# Design review of a minibinder against a Methanobrevibacter SseB domain protein

The target is an SseB protein N-terminal domain-containing protein from Methanobrevibacter.

Target sequence, possibly a single domain: MKIEDYQDYQEKNVKASKSQLKEYIQIYADMVKKLKSEDAMELEPVKRNIKDTYPTEIYFTLIDEAGRYVKLTITDASKEYIIPIFTDMREYAVGSAKISTLFLDKLDLKVISPDDIAELAESDEDFQGFVVNPHSQNFNFDRNGDF

Starting minibinder, 94 residues: GPIRLEIEIRPDFPWQQARRRDGDDTYTVFTELDDDPDDPDRLLAEIVIQRLDARGKVSLLEFIASIDADAEVSTVTVDADFDDDGNVTYEVLN

Backbone model:
Amino acid sequence: MKIEDYQDYQEKNVKASKSQLKEYIQIYADMVKKLKSEDAMELEPVKRNIKDTYPTEIYFTLIDEAGRYVKLTITDASKEYIIPIFTDMREYAVGSAKISTLFLDKLDLKVISPDDIAELAESDEDFQGFVVNPHSQNFNFDRNGDF
Amino acid sequence: GPIRLEIEIRPDFPWQQARRRDGDDTYTVFTELDDDPDDPDRLLAEIVIQRLDARGKVSLLEFIASIDADAEVSTVTVDADFDDDGNVTYEVLN
Repeated sequence: MKIEDYQDYQEKNVKASKSQLKEYIQIYADMVKKLKSEDAMELEPVKRNIKDTYPTEIYFTLIDEAGRYVKLTITDASKEYIIPIFTDMREYAVGSAKISTLFLDKLDLKVISPDDIAELAESDEDFQGFVVNPHSQNFNFDRNGDF
Repeated sequence: GPIRLEIEIRPDFPWQQARRRDGDDTYTVFTELDDDPDDPDRLLAEIVIQRLDARGKVSLLEFIASIDADAEVSTVTVDADFDDDGNVTYEVLN
């Protein structure tokens, strides 16, 4: 079987290099495990790197057929939600399959920026934040891009 | 079951997606390119293949292939065997 029909998602050079955010999140996670018995102030440089890097990169997220963000809710009774974002194509490929196996062929990739997330936060009180690479790193930011 | 996948990769696209149906199965191939630190004439393609079967079960195959950075198109061929439990065996062909 040939797999040759594809769509290029290169909107305005948005993913020209590896994600630095993914790397800093990994360093942070590894330090937290190692530093259980050490001074928490040693985390501050890597936390600053995460905060400074997030607004400089572009990410992937999931949308439905109507172009609406896929929402991850805490409980069935709550309207409050977070959205998944992915730092690279591998994270998207793995993460999207884990989020919705039943409707995977009806979901699509959308490029999302920190400005798009800020706009969502201004327009929707139910939006509570986002999770980076939910299948692997599972790193949560609040609706203001803080953690 | 056994399947041969022929994946076309364009070196000037840093990431690509392609989708094909085969019977009741859907195969989606994702690629992302990175520089090969050991060879400036080559790129490393990280390849992820999703198989979605008729029951809605997803199986994943992941591997890295080296491609010519100067080619207009490279083809990566893989023989894969996805079983009903989500296990996969494979061989990348040159």

Every structure and binding effect described here is computed rather than measured.

## Trial 1: Gln16Arg and Leu60Phe

Gln16Arg in strand 2 and Leu60Phe in strand 5 are predicted to render the binder stickier toward the target. Position 16 gives up a hydrogen bond to target Tyr6 and now only grazes the surface. Where the leucine met target Val94, the phenylalanine also covers Ala93. Broader nonpolar contact with this helix may explain the gain, although neither change is tested alone. The variant becomes the template.

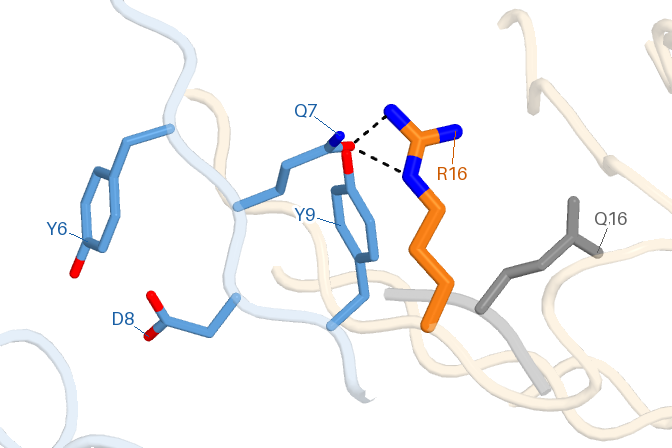
Gln16Arg, with the old side chain in gray, the new one in orange and target Tyr6, Gln7, Asp8 and Tyr9 in blue. These views use one predicted model apiece and draw its polar contacts as dashes; some don't hold up in repeat predictions, and the text doesn't count them.

## Trial 2: Asp12Asn and Arg19Tyr

Judged against the template, the Asp12Asn and Arg19Tyr variant has a far looser predicted hold, and it cannot be placed reliably on the target. In the template, loop residue Asp12 rests against target Lys12. Binder Arg19, in strand 2, forms a salt bridge with target Asp108 and hydrogen bonds to the backbone of Leu104 and Leu107. Neutral tyrosine probably cannot sustain that network. Both changes are dropped.

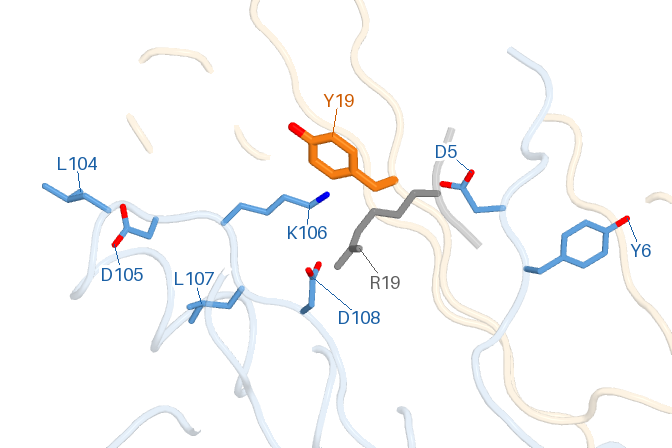
Arg19Tyr beside target Asp5, Tyr6 and Leu104 through Asp108.

## Trial 3: Val48Ala and Glu62Gly

Val48Ala with Glu62Gly is predicted to leave a much poorer binder, with no dependable bound structure. The template's Val48, in strand 4, touches target Ala93, and its Glu62, in strand 5, forms a salt bridge with target Arg90. Trimming both likely removes nonpolar and electrostatic support along the helix, and glycine may also loosen the strand. The template stands.

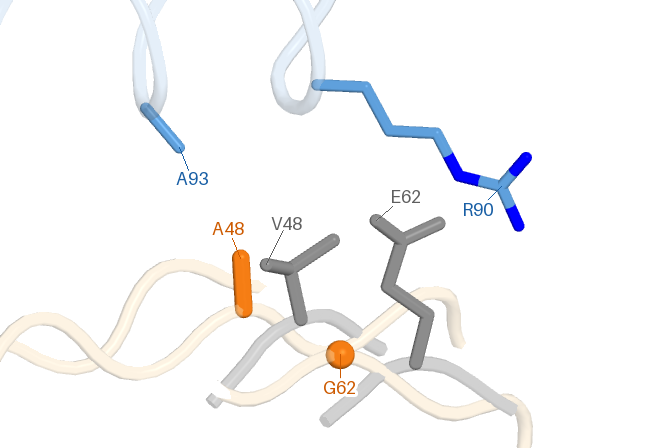
Val48Ala and Glu62Gly with target Arg90 and Ala93.

## Trial 4: Asp12Tyr and Glu32Phe

Once Asp12Tyr and Glu32Phe are introduced, modelled binding becomes far weaker and the binder's placement is uncertain. The template's Glu32, in strand 3, sits near the like charge of target Asp88 but hydrogen bonds to the backbone of Met89. Phenylalanine would remove the repulsion at the cost of that bond, while tyrosine removes a negative charge beside target Lys12. Neither is kept.

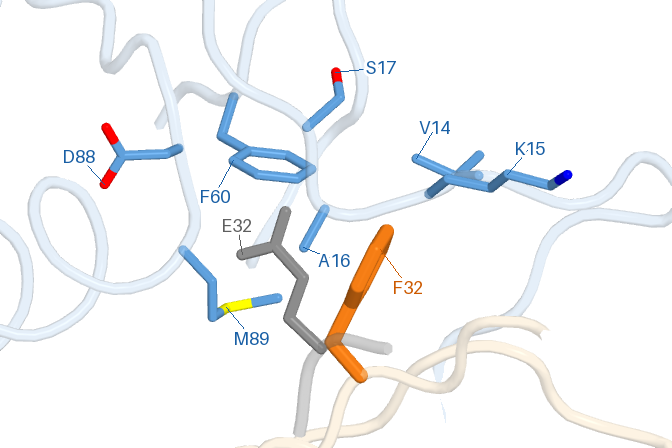
Glu32Phe among target residues including Ala16, Asp88 and Met89.

## Trial 5: Arg19Tyr and Arg20Asn

In the prediction, Arg19Tyr and Arg20Asn make the binder far less sticky, and no trustworthy complex emerges. The template's Arg20 only brushes target Ile3, Glu4 and Asp5, so it has less to lose than its neighbour. Arg19Tyr, shared with trial 2, is the likelier cause, though it has a companion change each time. The template is unchanged.

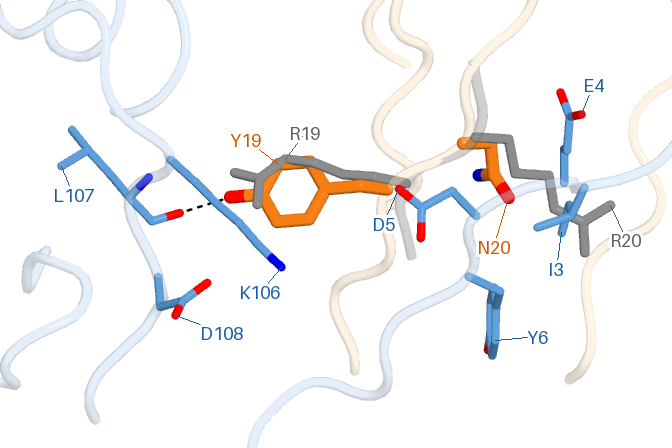
Arg19Tyr and Arg20Asn with target Ile3 through Tyr6 and Lys106 through Asp108.

## Trial 6: Leu33Met and Val58Gln

With Leu33Met and Val58Gln, the computed hold is much looser than the template's, and the bound arrangement is unresolved. In the template, Leu33 of strand 3 skims target Ala16, and Val58 of strand 5 lies against target Ala97. Replacing a strand-favoring valine with polar glutamine could be costly, but these modest contacts do not explain so large a loss. Both changes are discarded.

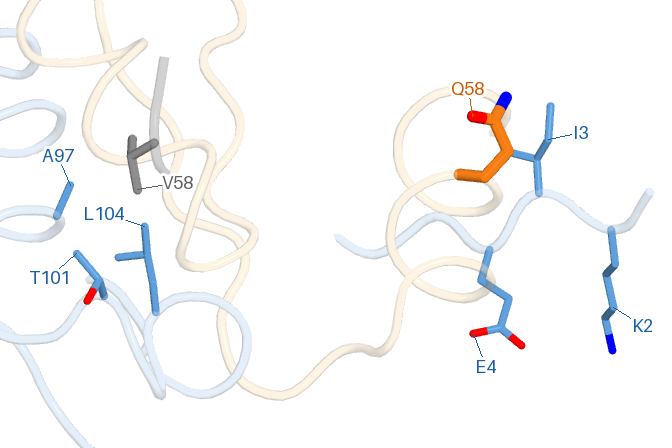
Val58Gln, overlaid on the template's pose, with target residues including Ala97, Thr101 and Leu104.

## Trial 7: Glu32Asp and Phe60Ala

Glu32Asp and Phe60Ala are expected to give a far poorer binder, whose position on the target is unreliable. Aspartate keeps the negative charge near target Asp88 yet may be too short to reach the Met89 backbone. Alanine removes the ring that covers target Ala93 and Val94. Either loss could matter, and the template stays.

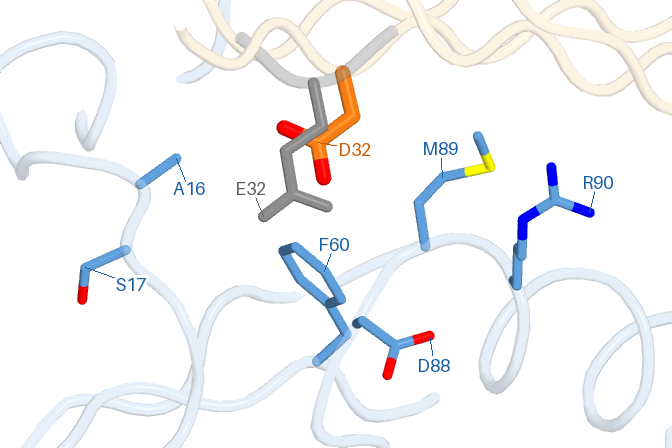
Glu32Asp near target Ala16, Ser17, Phe60 and Asp88 through Arg90.

## Trial 8: Asp12Glu and Phe30His

After Asp12Glu and Phe30His, predicted binding is much weaker, with no convincing bound structure. The template's Phe30, in strand 3, nestles against target Met89, Tyr92 and Ala93, a largely nonpolar patch that probably suits the smaller, more polar histidine poorly. The change at binder position 12 preserves charge, but may contribute too. Neither is carried forward.

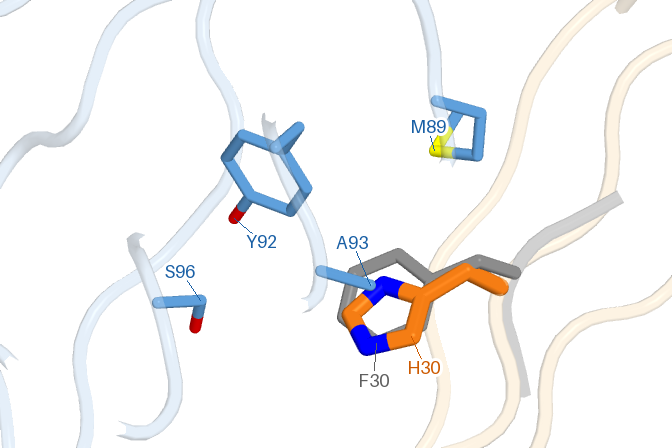
Phe30His with target Met89, Tyr92, Ala93 and Ser96.

## Trial 9: Gln17Arg and Gln50Arg

Gln17Arg and Gln50Arg render the binder stickier in the prediction. In strand 2, position 17 goes from glancing contacts to a salt bridge with target Asp108. In strand 4, position 50 still touches target Leu104 and adds hydrogen bonds to Ser96 and the Ala93 backbone. Binder Arg16 also pairs with target Asp5, while binder Arg19 loses its bond to target Leu104. Arginine's reach and hydrogen-bond donors plausibly help at both changed sites. This variant becomes the template.

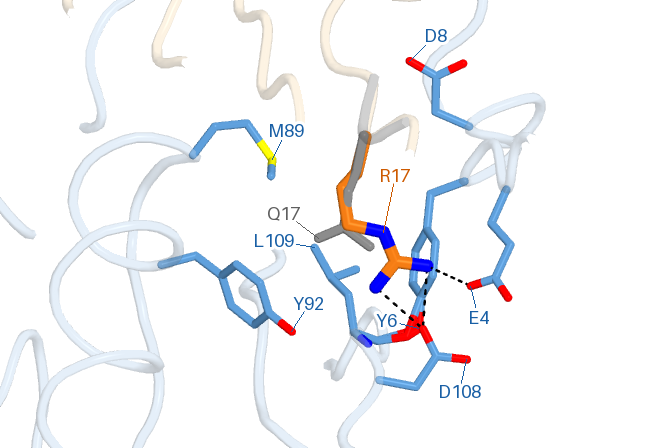
Gln17Arg among target residues including Tyr6, Asp8, Tyr92 and Asp108.

## Trial 10: Phe30Leu and Glu32Gln

Judged against the new template, the Phe30Leu and Glu32Gln variant has a looser predicted hold. Leucine still meets target Met89, Tyr92 and Ala93, and glutamine keeps the bond to the target's Met89 backbone while removing the like charge beside Asp88. The contacts therefore do not explain the decline, though leucine may fill the patch less completely than a ring. The template is retained.

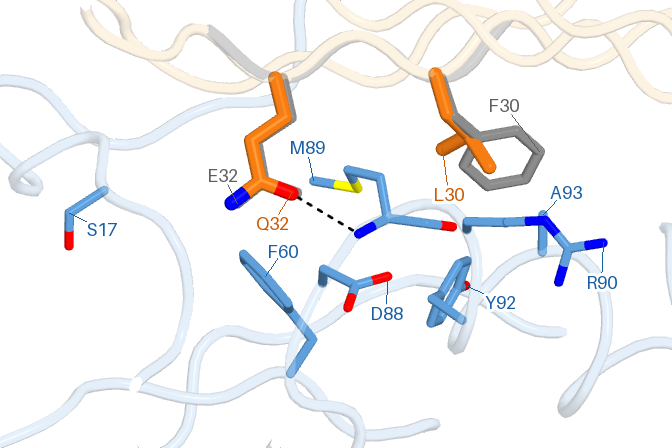
Phe30Leu and Glu32Gln with target residues including Asp88, Met89, Tyr92 and Ala93.

## Trial 11: Arg20Tyr and Asp34Arg

Arg20Tyr and Asp34Arg are predicted to make a better binder. Where the old arginine touched only target Met1, tyrosine lies along Met1, Lys2 and Ile3. In strand 3, position 34 goes from faint contact to resting against target Ser17 and Lys18. Binder Asp12 and Phe13 also engage target Gln10, although binder Arg16 loses its bridge to target Asp5. Fuller coverage of the target's N-terminal loops may account for the gain. Both changes enter the template.

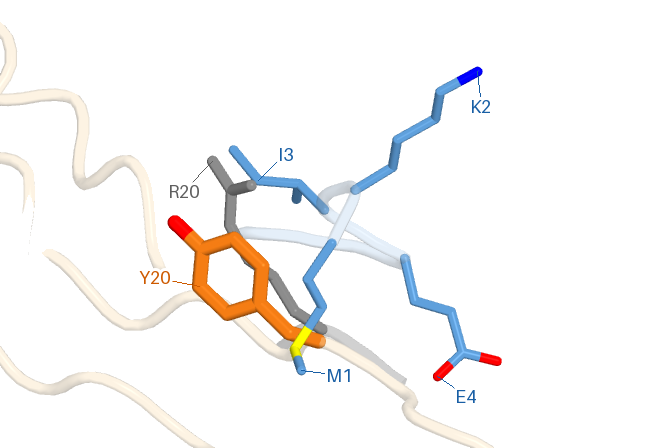
Arg20Tyr alongside target Met1, Lys2, Ile3 and Glu4.

## Trial 12: Arg16Gln and Arg50Gln

Once Arg16Gln and Arg50Gln restore the starting glutamines, computed binding becomes weaker. Position 16 exchanges contact with target Tyr6 and a salt bridge to Asp8 for contact with Tyr9. Position 50 keeps its bond to the target's Ala93 backbone but loses Ser96 and Leu104. The backbone bond between binder Trp15 and target Tyr9 also goes. At least one arginine appears useful, and both remain in the template.

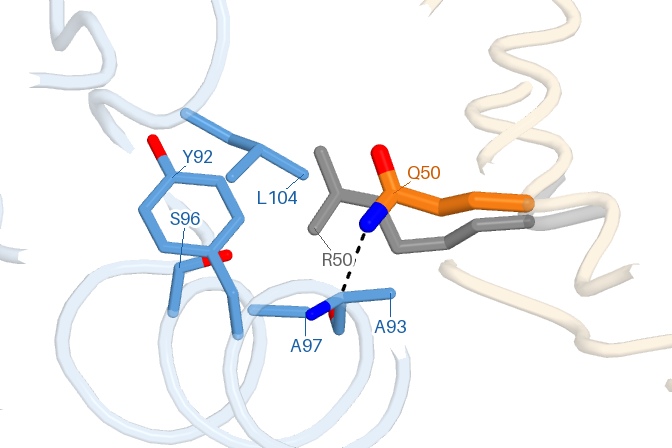
Arg50Gln with target Tyr92, Ala93, Ser96, Ala97 and Leu104.

## Trial 13: Phe13Arg and Arg50Met

As modelled, Phe13Arg and Arg50Met leave the binder far less sticky. Loop position 13 gains a salt bridge with target Asp8 but loses contact with Tyr9. Methionine still touches target Leu104, yet cannot donate arginine's hydrogen bonds to Ala93 and Ser96. New contacts elsewhere, including a bridge from binder Asp35 to target Lys15, apparently do not compensate. The pair is dropped.

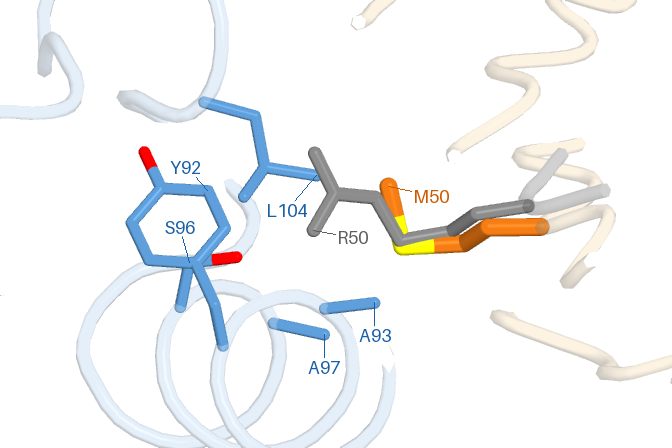
Arg50Met beside target Tyr92, Ala93, Ser96, Ala97 and Leu104.

## Trial 14: Phe13Ile and Phe30Tyr

The Phe13Ile and Phe30Tyr variant has a far looser expected hold than the template. Isoleucine keeps target Asp8 and Gln10 but misses Tyr9, suggesting that nonpolar character alone does not replace the ring. Tyrosine at position 30 touches the same target residues as phenylalanine, although its hydroxyl may be unwelcome on a nonpolar patch. The effects cannot be separated, and neither change is adopted.

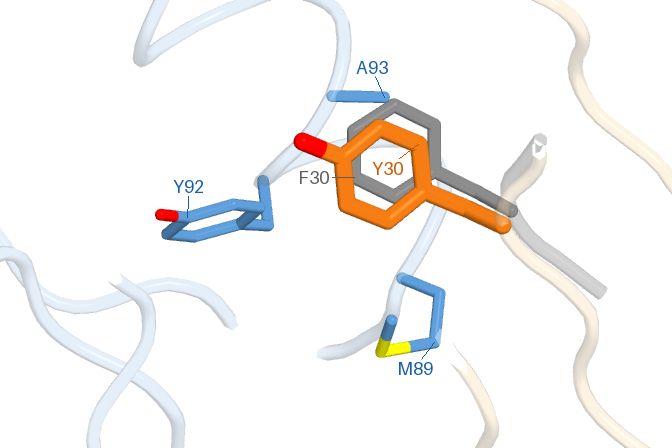
Phe30Tyr with target Met89, Tyr92 and Ala93.

## Trial 15: Phe13Leu and Glu32Lys

Against the template, Phe13Leu and Glu32Lys are predicted to leave a much poorer binder. Leucine also misses target Tyr9. Lysine might seem a natural partner for target Asp88, but it hydrogen bonds to the Ser17 backbone instead, abandoning Asp88 and Met89. The lost contacts probably outweigh any relief from repulsion. The template stands.

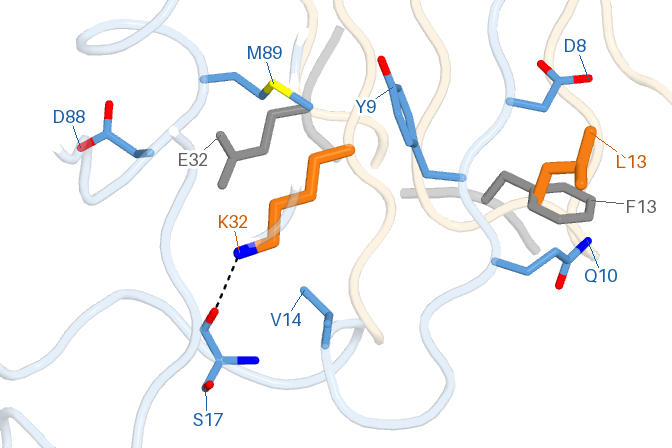
Phe13Leu and Glu32Lys with target residues including Tyr9, Ser17, Asp88 and Met89.

## Trial 16: Phe13Glu and Glu62Gln

With Phe13Glu and Glu62Gln in place, predicted binding becomes far weaker and the binder shifts on the target. Glutamate at position 13 finds no stable contact, perhaps because target Asp8 repels it. Glutamine at position 62 reduces the salt bridge with target Arg90 to a hydrogen bond. The binder also loses backbone hydrogen bonding with target Tyr9 and Gln10. Both changes are set aside.

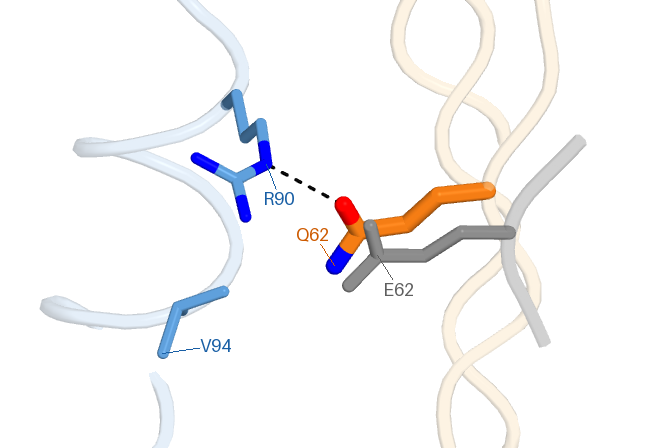
Glu62Gln with target Arg90 and Val94.

## Trial 17: Thr26Glu and Val58Arg

Thr26Glu and Val58Arg are computed to make the binder much less sticky. Position 26, in strand 3, has no lasting target contact before or after. Arginine at position 58 leans on target Ala97 and Leu104, which valine only grazed, so the local contacts do not explain the loss. Farther away, new salt bridges form but backbone bonding with target Tyr9 and Gln10 disappears, which may reflect a less favorable overall fit. The template is kept.

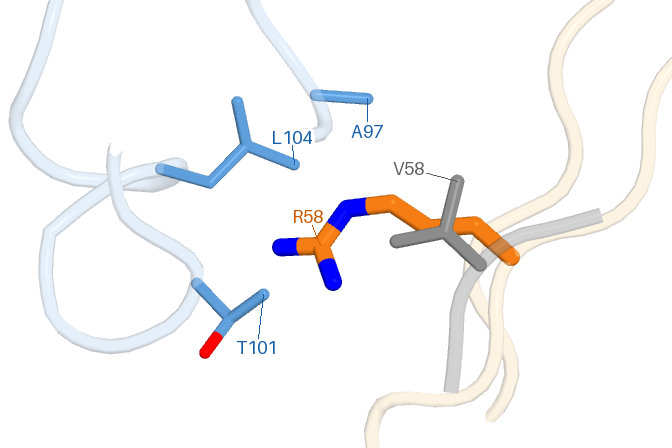
Val58Arg with target Ala97, Thr101 and Leu104.

## Trial 18: Phe30Leu and Arg50Gln

Judged against the template, Phe30Leu with Arg50Gln gives a far looser predicted hold. Leucine retains target Met89, Tyr92 and Ala93. Glutamine hydrogen bonds to target Ser96 and the Ala93 backbone but loses Leu104, and backbone bonding with target Tyr9 and Gln10 is again absent. Together with trials 10 and 12, this suggests that the larger side chains offer a fit the smaller ones cannot, although neither change is isolated. Neither is kept.

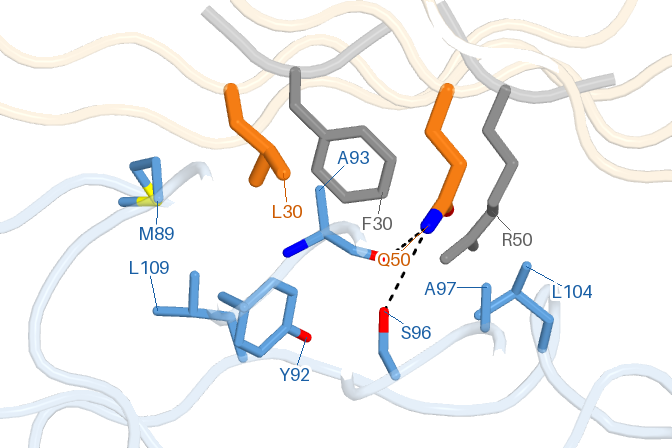
Phe30Leu and Arg50Gln with target residues including Met89, Tyr92, Ala93, Ser96 and Leu104.

## The final design

The best design is the template from trial 11, which carries Gln16Arg, Gln17Arg, Arg20Tyr, Asp34Arg, Gln50Arg and Leu60Phe. It is predicted to bind far better than the starting design, and its interface is modelled with confidence.

Final sequence: GPIRLEIEIRPDFPWRRARYRDGDDTYTVFTELRDDPDDPDRLLAEIVIRRLDARGKVSFLEFIASIDADAEVSTVTVDADFDDDGNVTYEVLN

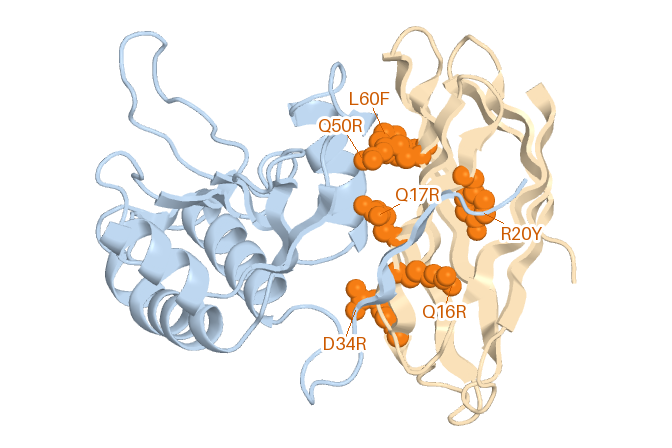
The whole final complex, with the target in pale blue, the binder in pale orange and side chains that differ from the start as orange spheres.

## What this target wants from a binder

The predictions favor a binder strand that pairs with the target's acidic N-terminal strand. Binder Trp15, Arg17 and Arg19 supply the backbone hydrogen bonds, and arginines at 16, 17, 19 and 21 complement target Glu4, Asp5, Asp8 and Asp108. Aromatic side chains flank this stretch: binder Phe13 and Trp15 lie against target Tyr9, and binder Tyr20 covers target Met1 through Ile3. Binder Arg34 adds contact with the loop at target Ser17 and Lys18.

Along the target helix from Met89 to Ala97, the predictions favor a nonpolar centre of binder Phe30, Val48 and Phe60, bordered by long polar side chains. Binder Glu32 bonds to the target's Met89 backbone, binder Glu62 pairs with target Arg90, and binder Arg50 reaches target Ala93, Ser96 and Leu104.

The predictions disfavor variants that replace the binder's Phe13, Arg19 or Phe30, shorten its side chains at 48, 50 or 60, make position 58 polar or remove the charge at 62. They also favor keeping binder Glu32 despite its acidic neighbour on the target. Because every trial pairs two changes, each of these single-position preferences remains an inference.